# Shaping a nanobody against PqqD

The target is pyrroloquinoline quinone biosynthesis protein D (PqqD) from Hyphomicrobiales, possibly a single domain of it. The site is mostly helical, mixing hydrophobic and acidic side chains, with loops alongside.

Target sequence: MRPERITITPQCRPCLPRHVRLRFDDLRGTPIVLAPEKVLWPDEISAAILRLCDGTSSVAEIAAELARTYAAPVEEIETDILAFLQDWSDRLLINVNTDHRVSKARS

Starting nanobody: QVQLQESGGGLVQAGGSLRLSCAASGSFFSADNMGWYRQAPGKQREFVAISRSKKTDYAGSVKGRFTISRDNAKNTVYLQMNSLEPEDTAVYYCNVIRLDKEYWGQGTQVTVSA

Backbone model:
Amino acid sequence: MRPERITITPQCRPCLPRHVRLRFDDLRGTPIVLAPEKVLWPDEISAAILRLCDGTSSVAEIAAELARTYAAPVEEIETDILAFLQDWSDRLLINVNTDHRVSKARS
Amino acid sequence: QVQLQESGGGLVQAGGSLRLSCAASGSFFSADNMGWYRQAPGKQREFVAISRSKKTDYAGSVKGRFTISRDNAKNTVYLQMNSLEPEDTAVYYCNVIRLDKEYWGQGTQVTVSA
């Protein structure tokens, strides 16, 4: 019973699964996340993280961008982002796009 | 995780002032929403004040008498309470929202005597 949990690292490139969609509700002026069994109302920072989860940006790159946007220490932001994405990955609301399985070990 | 520790409550006569403090542990950044709620005996917990990164907001019953402020370098939010009335008697709770998670302190008692 040791499922192979995906561990989110700064080098991971997170993305939303096809069944999870981030939208903007123009009438309420707020972000919304649609998933098969629930609707989620992320806060401003959570939505900003999710908007950058496009499968091409690494967690480290996302942290650097948000540290600049929110005038915050990048190391602290990265720690919070890793914890947030780990929680979402554990709930199957985030996937990672990794080249390790398709042959490229580019770092 | 965030742990919150309130201080500054106590007994004060009507018309008096108190300053509450809430220190947050762990990392946070200036976009955290930090605020104060209160609960009087036999009543529901009610909103008092909130400090967002660029905006503050107050319950109507305290506007003009209470002032919320924050010191991001110390991870601390303050509530200056002036012109206190017996109706302000309550347990005051600090609240932080970070990445869609809500954290509460244990509360500090404020008692305003006539």

All structures and binding outcomes here are computed, not measured. Numbering runs sequentially along each chain, without an antibody scheme. Each variant is built on and compared with the template, the best design so far. Substitutions are always in the binder.

Initially, the binder's CDR1 loop rests Ser27 against target Glu76, and Ala31 against target Ile45 and Tyr70. CDR3 contributes Leu99 and Asp100.

## Variant 1

Problem: Does Leu99 to Ser give the target a stronger partner?

Solution: No, a weaker one is predicted. Leu99 packs against target Ile45, Asp80 and Phe84, and its backbone hydrogen-bonds to Asp43. The variant has no reliable placement; small, polar serine probably cannot cover that largely hydrophobic patch.

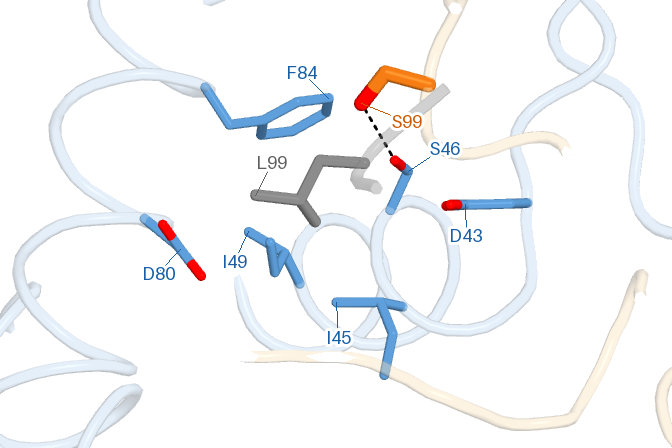
Leu99 to Ser near target Ile45, Asp80 and Phe84, with the old side chain gray, the new orange and target residues blue. In every panel, a dashed line is a polar contact in that particular model; the description keeps to bonds found in a majority of the models.

## Variant 2

Problem: Evaluate Ser27 to Gly with Asp100 to Lys.

Solution: The pair is predicted to underperform the template. Ser27's packing on target Glu76 and Asp100's hydrogen bonds to Asp43 and Ser46 give way to an uncertain pose. Either substitution could be responsible.

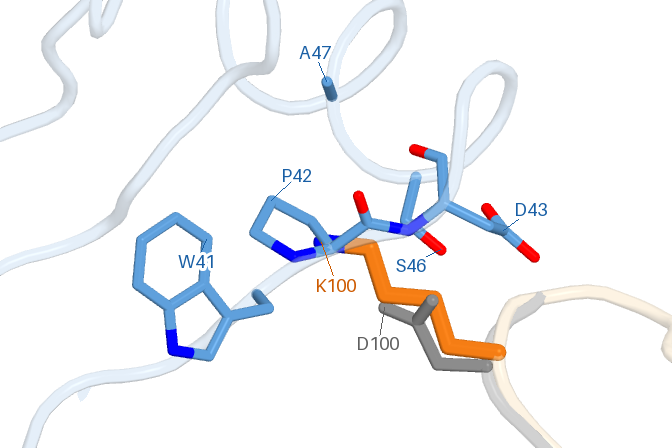
Asp100 to Lys, laid onto the template's pose, near target Asp43 and Ser46.

## Variant 3

Problem: How do Ser27 to His and Ile97 to Pro affect the bound state?

Solution: It is predicted to be destabilised. Ile97 only grazes target Asp43, but proline could distort CDR3, while histidine adds bulk beside Glu76. No dependable pose emerges, and the effects cannot be separated.

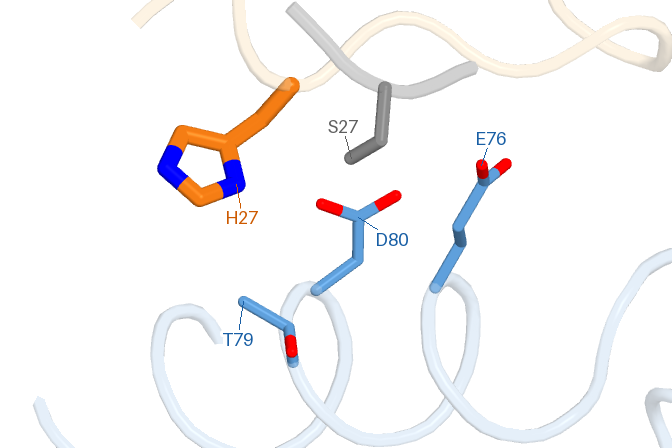
Ser27 to His, laid onto the template's pose, near target Glu76 and Asp80.

## Variant 4

Problem: Do Ser27 to Gly and Phe28 to Asp make a stronger partner?

Solution: No, modelled binding is weaker and the pose uncertain. Phe28 has no consistent target contact to lose. Removing the serine side chain or adding negative charge near target Glu76 might be the cost.

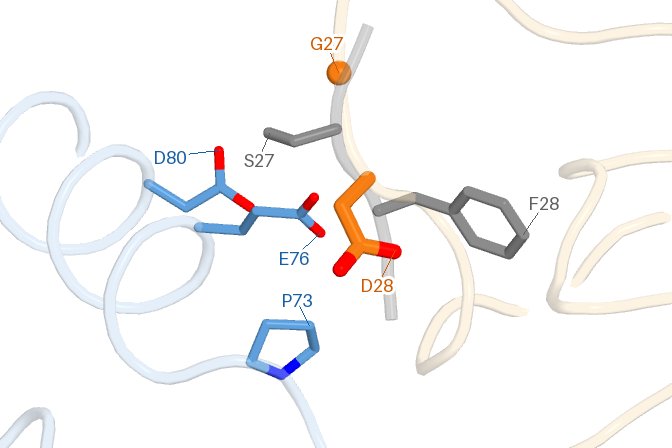
Phe28 to Asp and Ser27 to Gly, laid onto the template's pose, near target Glu76 and Asp80.

## Variant 5

Problem: Evaluate Phe29 to Leu in CDR1.

Solution: It is expected to match the template, which stays. Neither side chain touches the target consistently, which may explain the indifference.

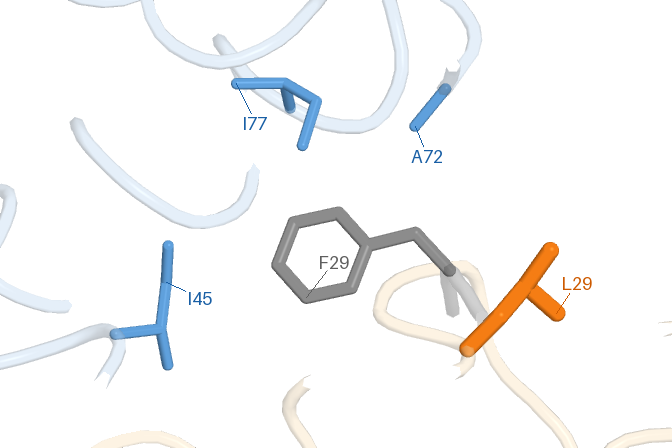
Phe29 to Leu, with target Ile45, Ala72 and Ile77.

## Variant 6

Problem: What do Leu99 to Met and Asp100 to Asn do to the bound state?

Solution: Its predicted stability is about unaltered, so the template stays. Methionine remains hydrophobic and asparagine keeps aspartate's shape and can hydrogen-bond. They might preserve the contacts around target Ile45 and Asp43, but the pose is too uncertain to tell.

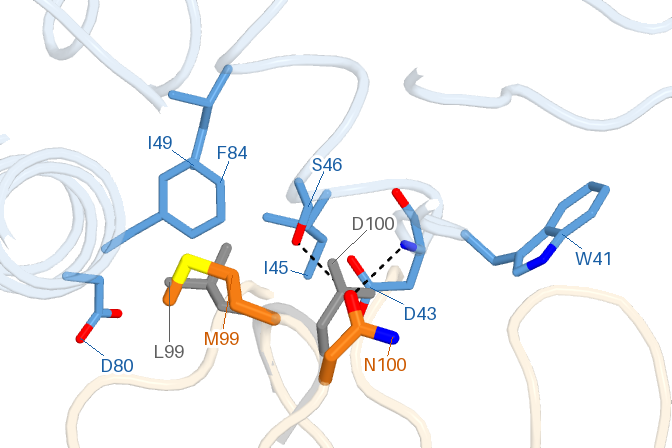
Leu99 to Met and Asp100 to Asn, near target Asp43, Ile45 and Phe84.

## Variant 7

Problem: Does Leu99 to Gly yield a stronger partner?

Solution: No, a weaker one is expected, with no settled pose. Glycine leaves no side chain to cover target Ile45 and Phe84. Like serine, it suggests that this position needs hydrophobic bulk.

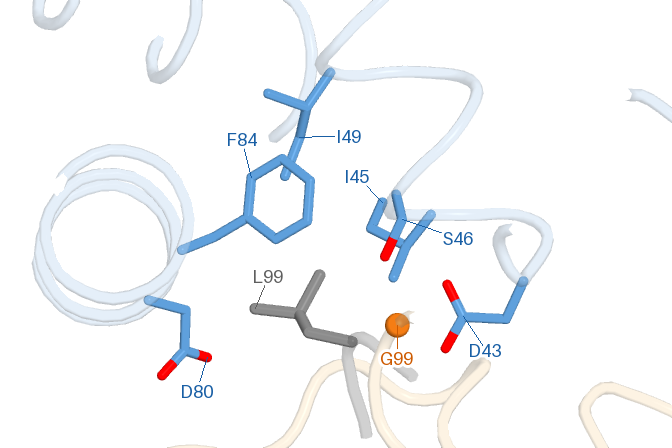
Leu99 to Gly, near target Ile45, Asp80 and Phe84.

## Variant 8

Problem: Evaluate Ser30 to Phe in CDR1.

Solution: Predicted binding roughly matches the template's, and the substitution is not kept. Serine brushes target Tyr70, whereas phenylalanine packs against Ile45, Tyr70 and Ile77. The contacts do not explain why this brings no gain.

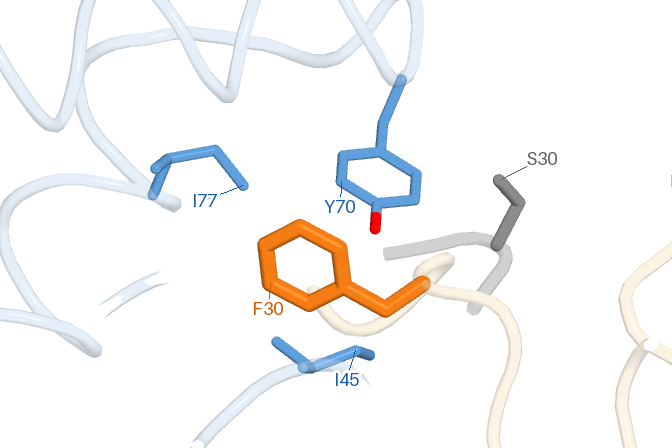
Ser30 to Phe, with target Ile45, Tyr70 and Ile77.

## Variant 9

Problem: How does Asp100 to Lys alone affect the bound state?

Solution: The model predicts destabilisation and cannot place the binder reliably. Asp100 sits close to the like charge of target Asp43, so lysine looks attractive. However, aspartate hydrogen-bonds to Ser46 and the Asp43 backbone, which a long side chain unable to accept hydrogen bonds probably cannot reproduce.

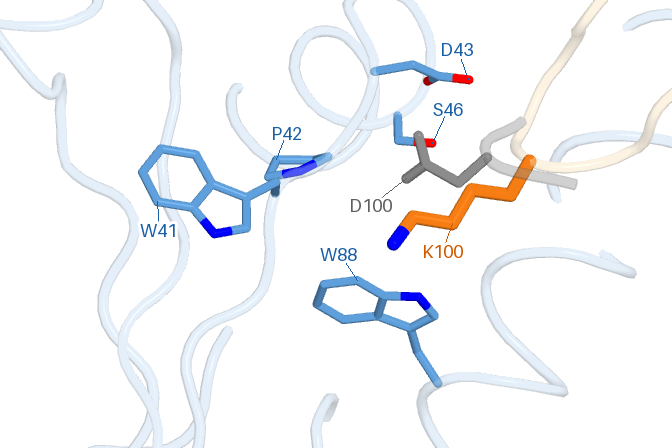
Asp100 to Lys, near target Asp43, Ser46 and Trp88.

## Variant 10

Problem: Does Phe29 to Lys give a stronger partner?

Solution: No, an equivalent one is predicted, so the template stays. Phenylalanine makes no lasting contact and lysine merely skims target Tyr70 and Ala71, apparently too lightly to matter.

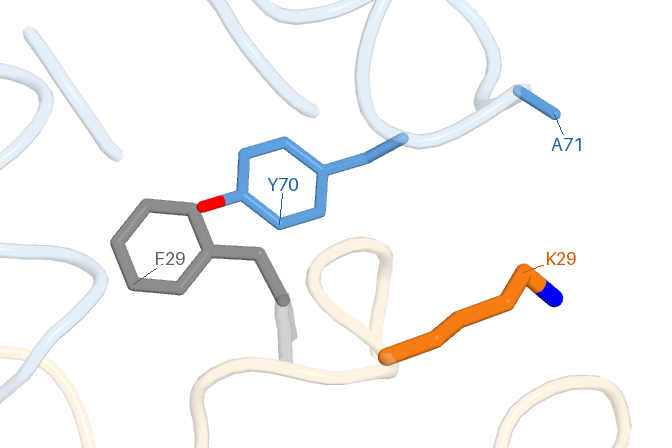
Phe29 to Lys, with the template laid onto the new pose, near target Tyr70 and Ala71.

## Variant 11

Problem: Evaluate Asp100 to Val.

Solution: It is expected to underperform, and its pose is unresolved. Valine removes the charge beside target Asp43 but offers Ser46 no side-chain hydrogen bond. Together with the lysine and asparagine variants, this suggests a preference for a short hydrogen-bond acceptor.

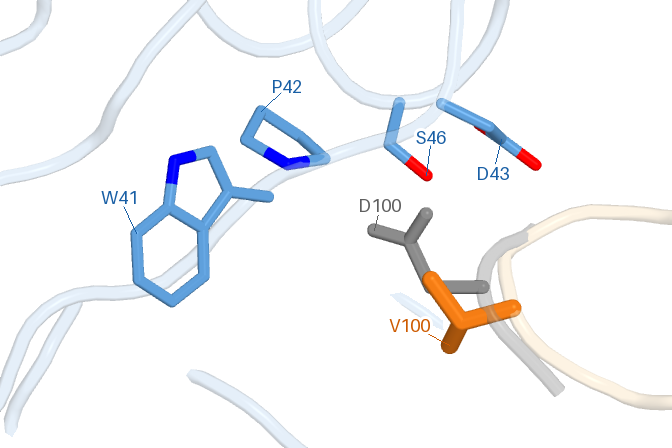
Asp100 to Val, near target Asp43 and Ser46.

## Variant 12

Problem: How do Phe29 to Trp and Ile97 to Phe affect the bound state?

Solution: It is predicted to be greatly stabilised, and this variant becomes the template. Where Phe29 had no regular contact, Trp29 packs against target Ile45, Tyr70, Glu76, Ile77 and Asp80 and hydrogen-bonds to Asp80. Its broad ring and NH donor suit a hydrophobic surface edged with acids.

Phe97 presses on target Asp43, which isoleucine only grazed, and binder Arg98 gains a salt bridge to Asp80. Neither substitution is tested alone, so the credit belongs to the pair.

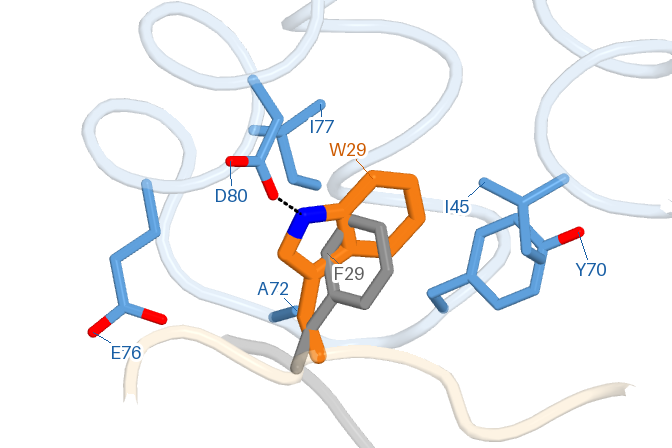
Phe29 to Trp, with target Ile45, Tyr70, Ile77 and Asp80.

## Variant 13

Problem: Does Arg98 to Gly in CDR3 make a stronger partner?

Solution: No, a far weaker one is predicted, with no trustworthy pose. Glycine cannot form the salt bridge to target Asp80 and may also loosen the loop.

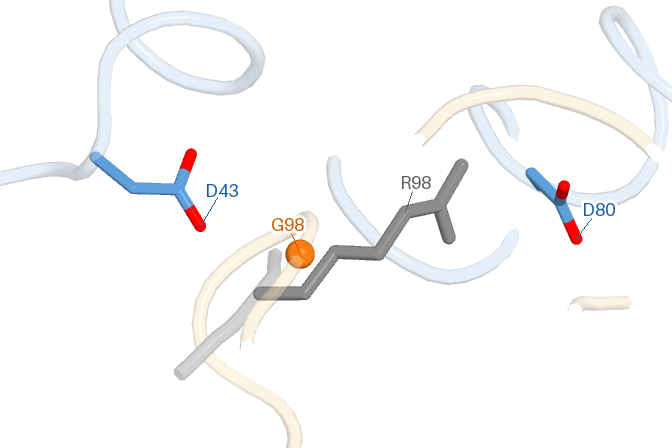
Arg98 to Gly, near target Asp43 and Asp80.

## Variant 14

Problem: Evaluate Arg98 to Ser.

Solution: It is predicted to underperform. Serine loses the bridge to target Asp80 and just brushes Asp43. Binder Phe97 stops packing on Asp43 while binder Asp32 starts, and Asp100 leaves target Phe84 for hydrogen bonds with Asp43 and Ser46. The salt bridge seems to help position CDR3.

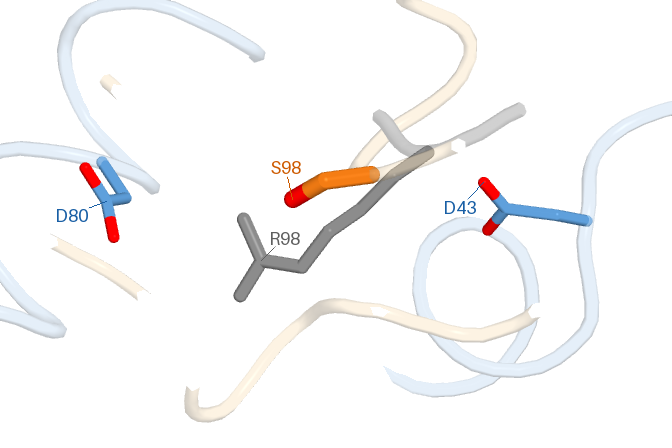
Arg98 to Ser, with target Asp43 and Asp80.

## Variant 15

Problem: What does Ser30 to Gly do to the bound state?

Solution: The computed complex is stabilised, making this the template. Ser30 by now packs on target Ile45 and Tyr70, whereas glycine scarcely meets them. Reduced contact does not explain the gain; glycine may let the loop settle around Trp29.

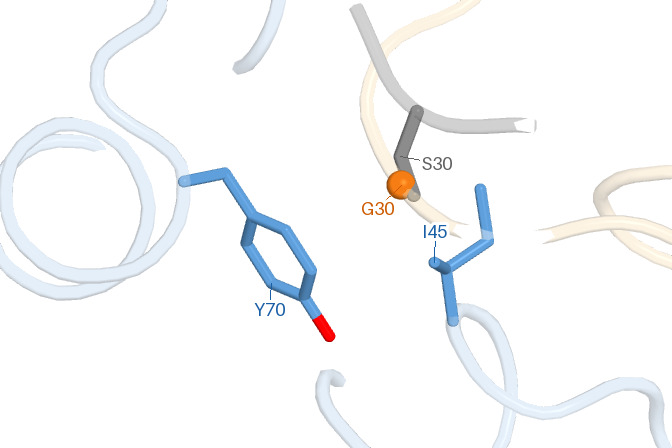
Ser30 to Gly, with target Ile45 and Tyr70.

## Variant 16

Problem: Does Phe28 to Val give a stronger partner?

Solution: Yes, a stronger one is predicted, and it becomes the template. Phe28 lacks a consistent contact, and valine only grazes target Glu76, so the benefit is probably indirect. Binder Trp29 picks up packing on Glu76, the Asp100 backbone hydrogen-bonds to target Ser46, and binder Asp32 escapes the like charge of target Asp43.

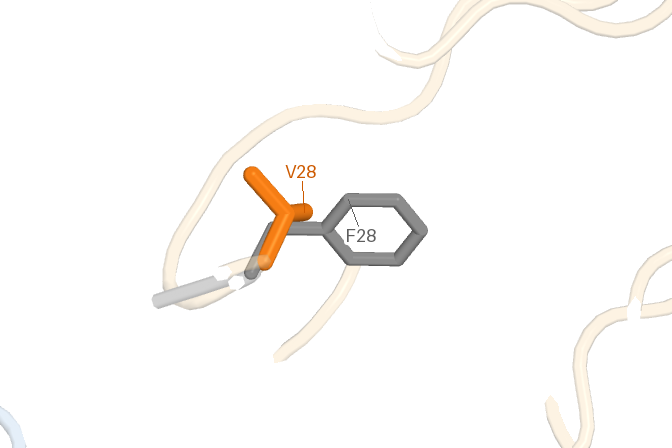
Phe28 to Val, with no target residue close enough to be drawn.

## Variant 17

Problem: Evaluate Ser27 to Ile with Leu99 to Phe.

Solution: The pair is predicted to underperform by a wide margin. The template's Ser27 hydrogen-bonds to target Glu76 and Asp80, while isoleucine makes no lasting contact. Phe99 keeps leucine's contacts and adds Ile49. Binder Trp29 also reaches Ile49 but leaves Ala72 and Glu76. Lost hydrogen bonds or crowding by the new ring could each be responsible.

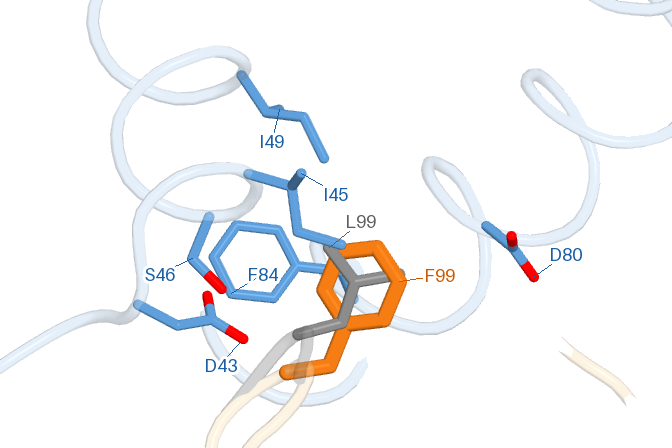
Leu99 to Phe, with target Ile45, Ile49, Asp80 and Phe84.

## What the target wants

The best design is variant 16, carrying Phe28 to Val, Phe29 to Trp, Ser30 to Gly and Ile97 to Phe. It is predicted to bind far better than the start, with a confidently modelled interface.

Final nanobody: QVQLQESGGGLVQAGGSLRLSCAASGSVWGADNMGWYRQAPGKQREFVAISRSKKTDYAGSVKGRFTISRDNAKNTVYLQMNSLEPEDTAVYYCNVFRLDKEYWGQGTQVTVSA

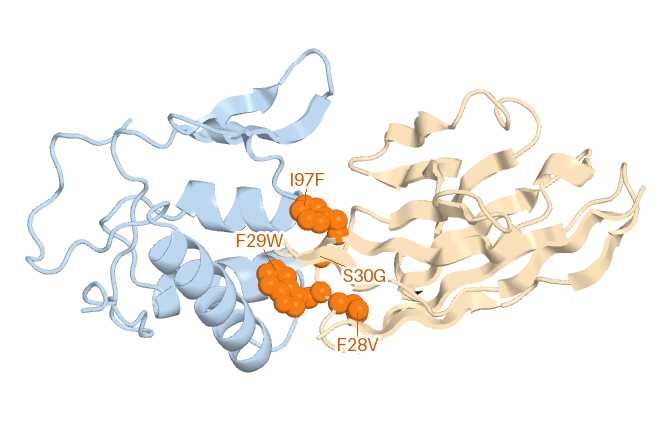
The final complex, with the target pale blue, the binder pale orange and side chains that differ from the start as orange spheres.

The predictions favor hydrophobic cover around target Ile45, with binder Trp29 reaching Tyr70 and Ile77, and Leu99 reaching Phe84. They also favor polar partners for target Asp80: hydrogen bonds from Ser27 and Trp29, and a salt bridge from Arg98.

Binder position 100 appears to need a short polar acceptor. In the final model, its aspartate hydrogen-bonds to target Trp88 and forms a salt bridge with Arg91, while the backbone at 99 and 100 holds Asp43. Phe97 packs on that same target residue, and smaller side chains at 28 and 30 are favored alongside Trp29.

The predictions argue against glycine or serine at 98 and 99, and against lysine or valine at 100. Replacing Ser27 also looks risky, although it is only ever changed alongside another substitution.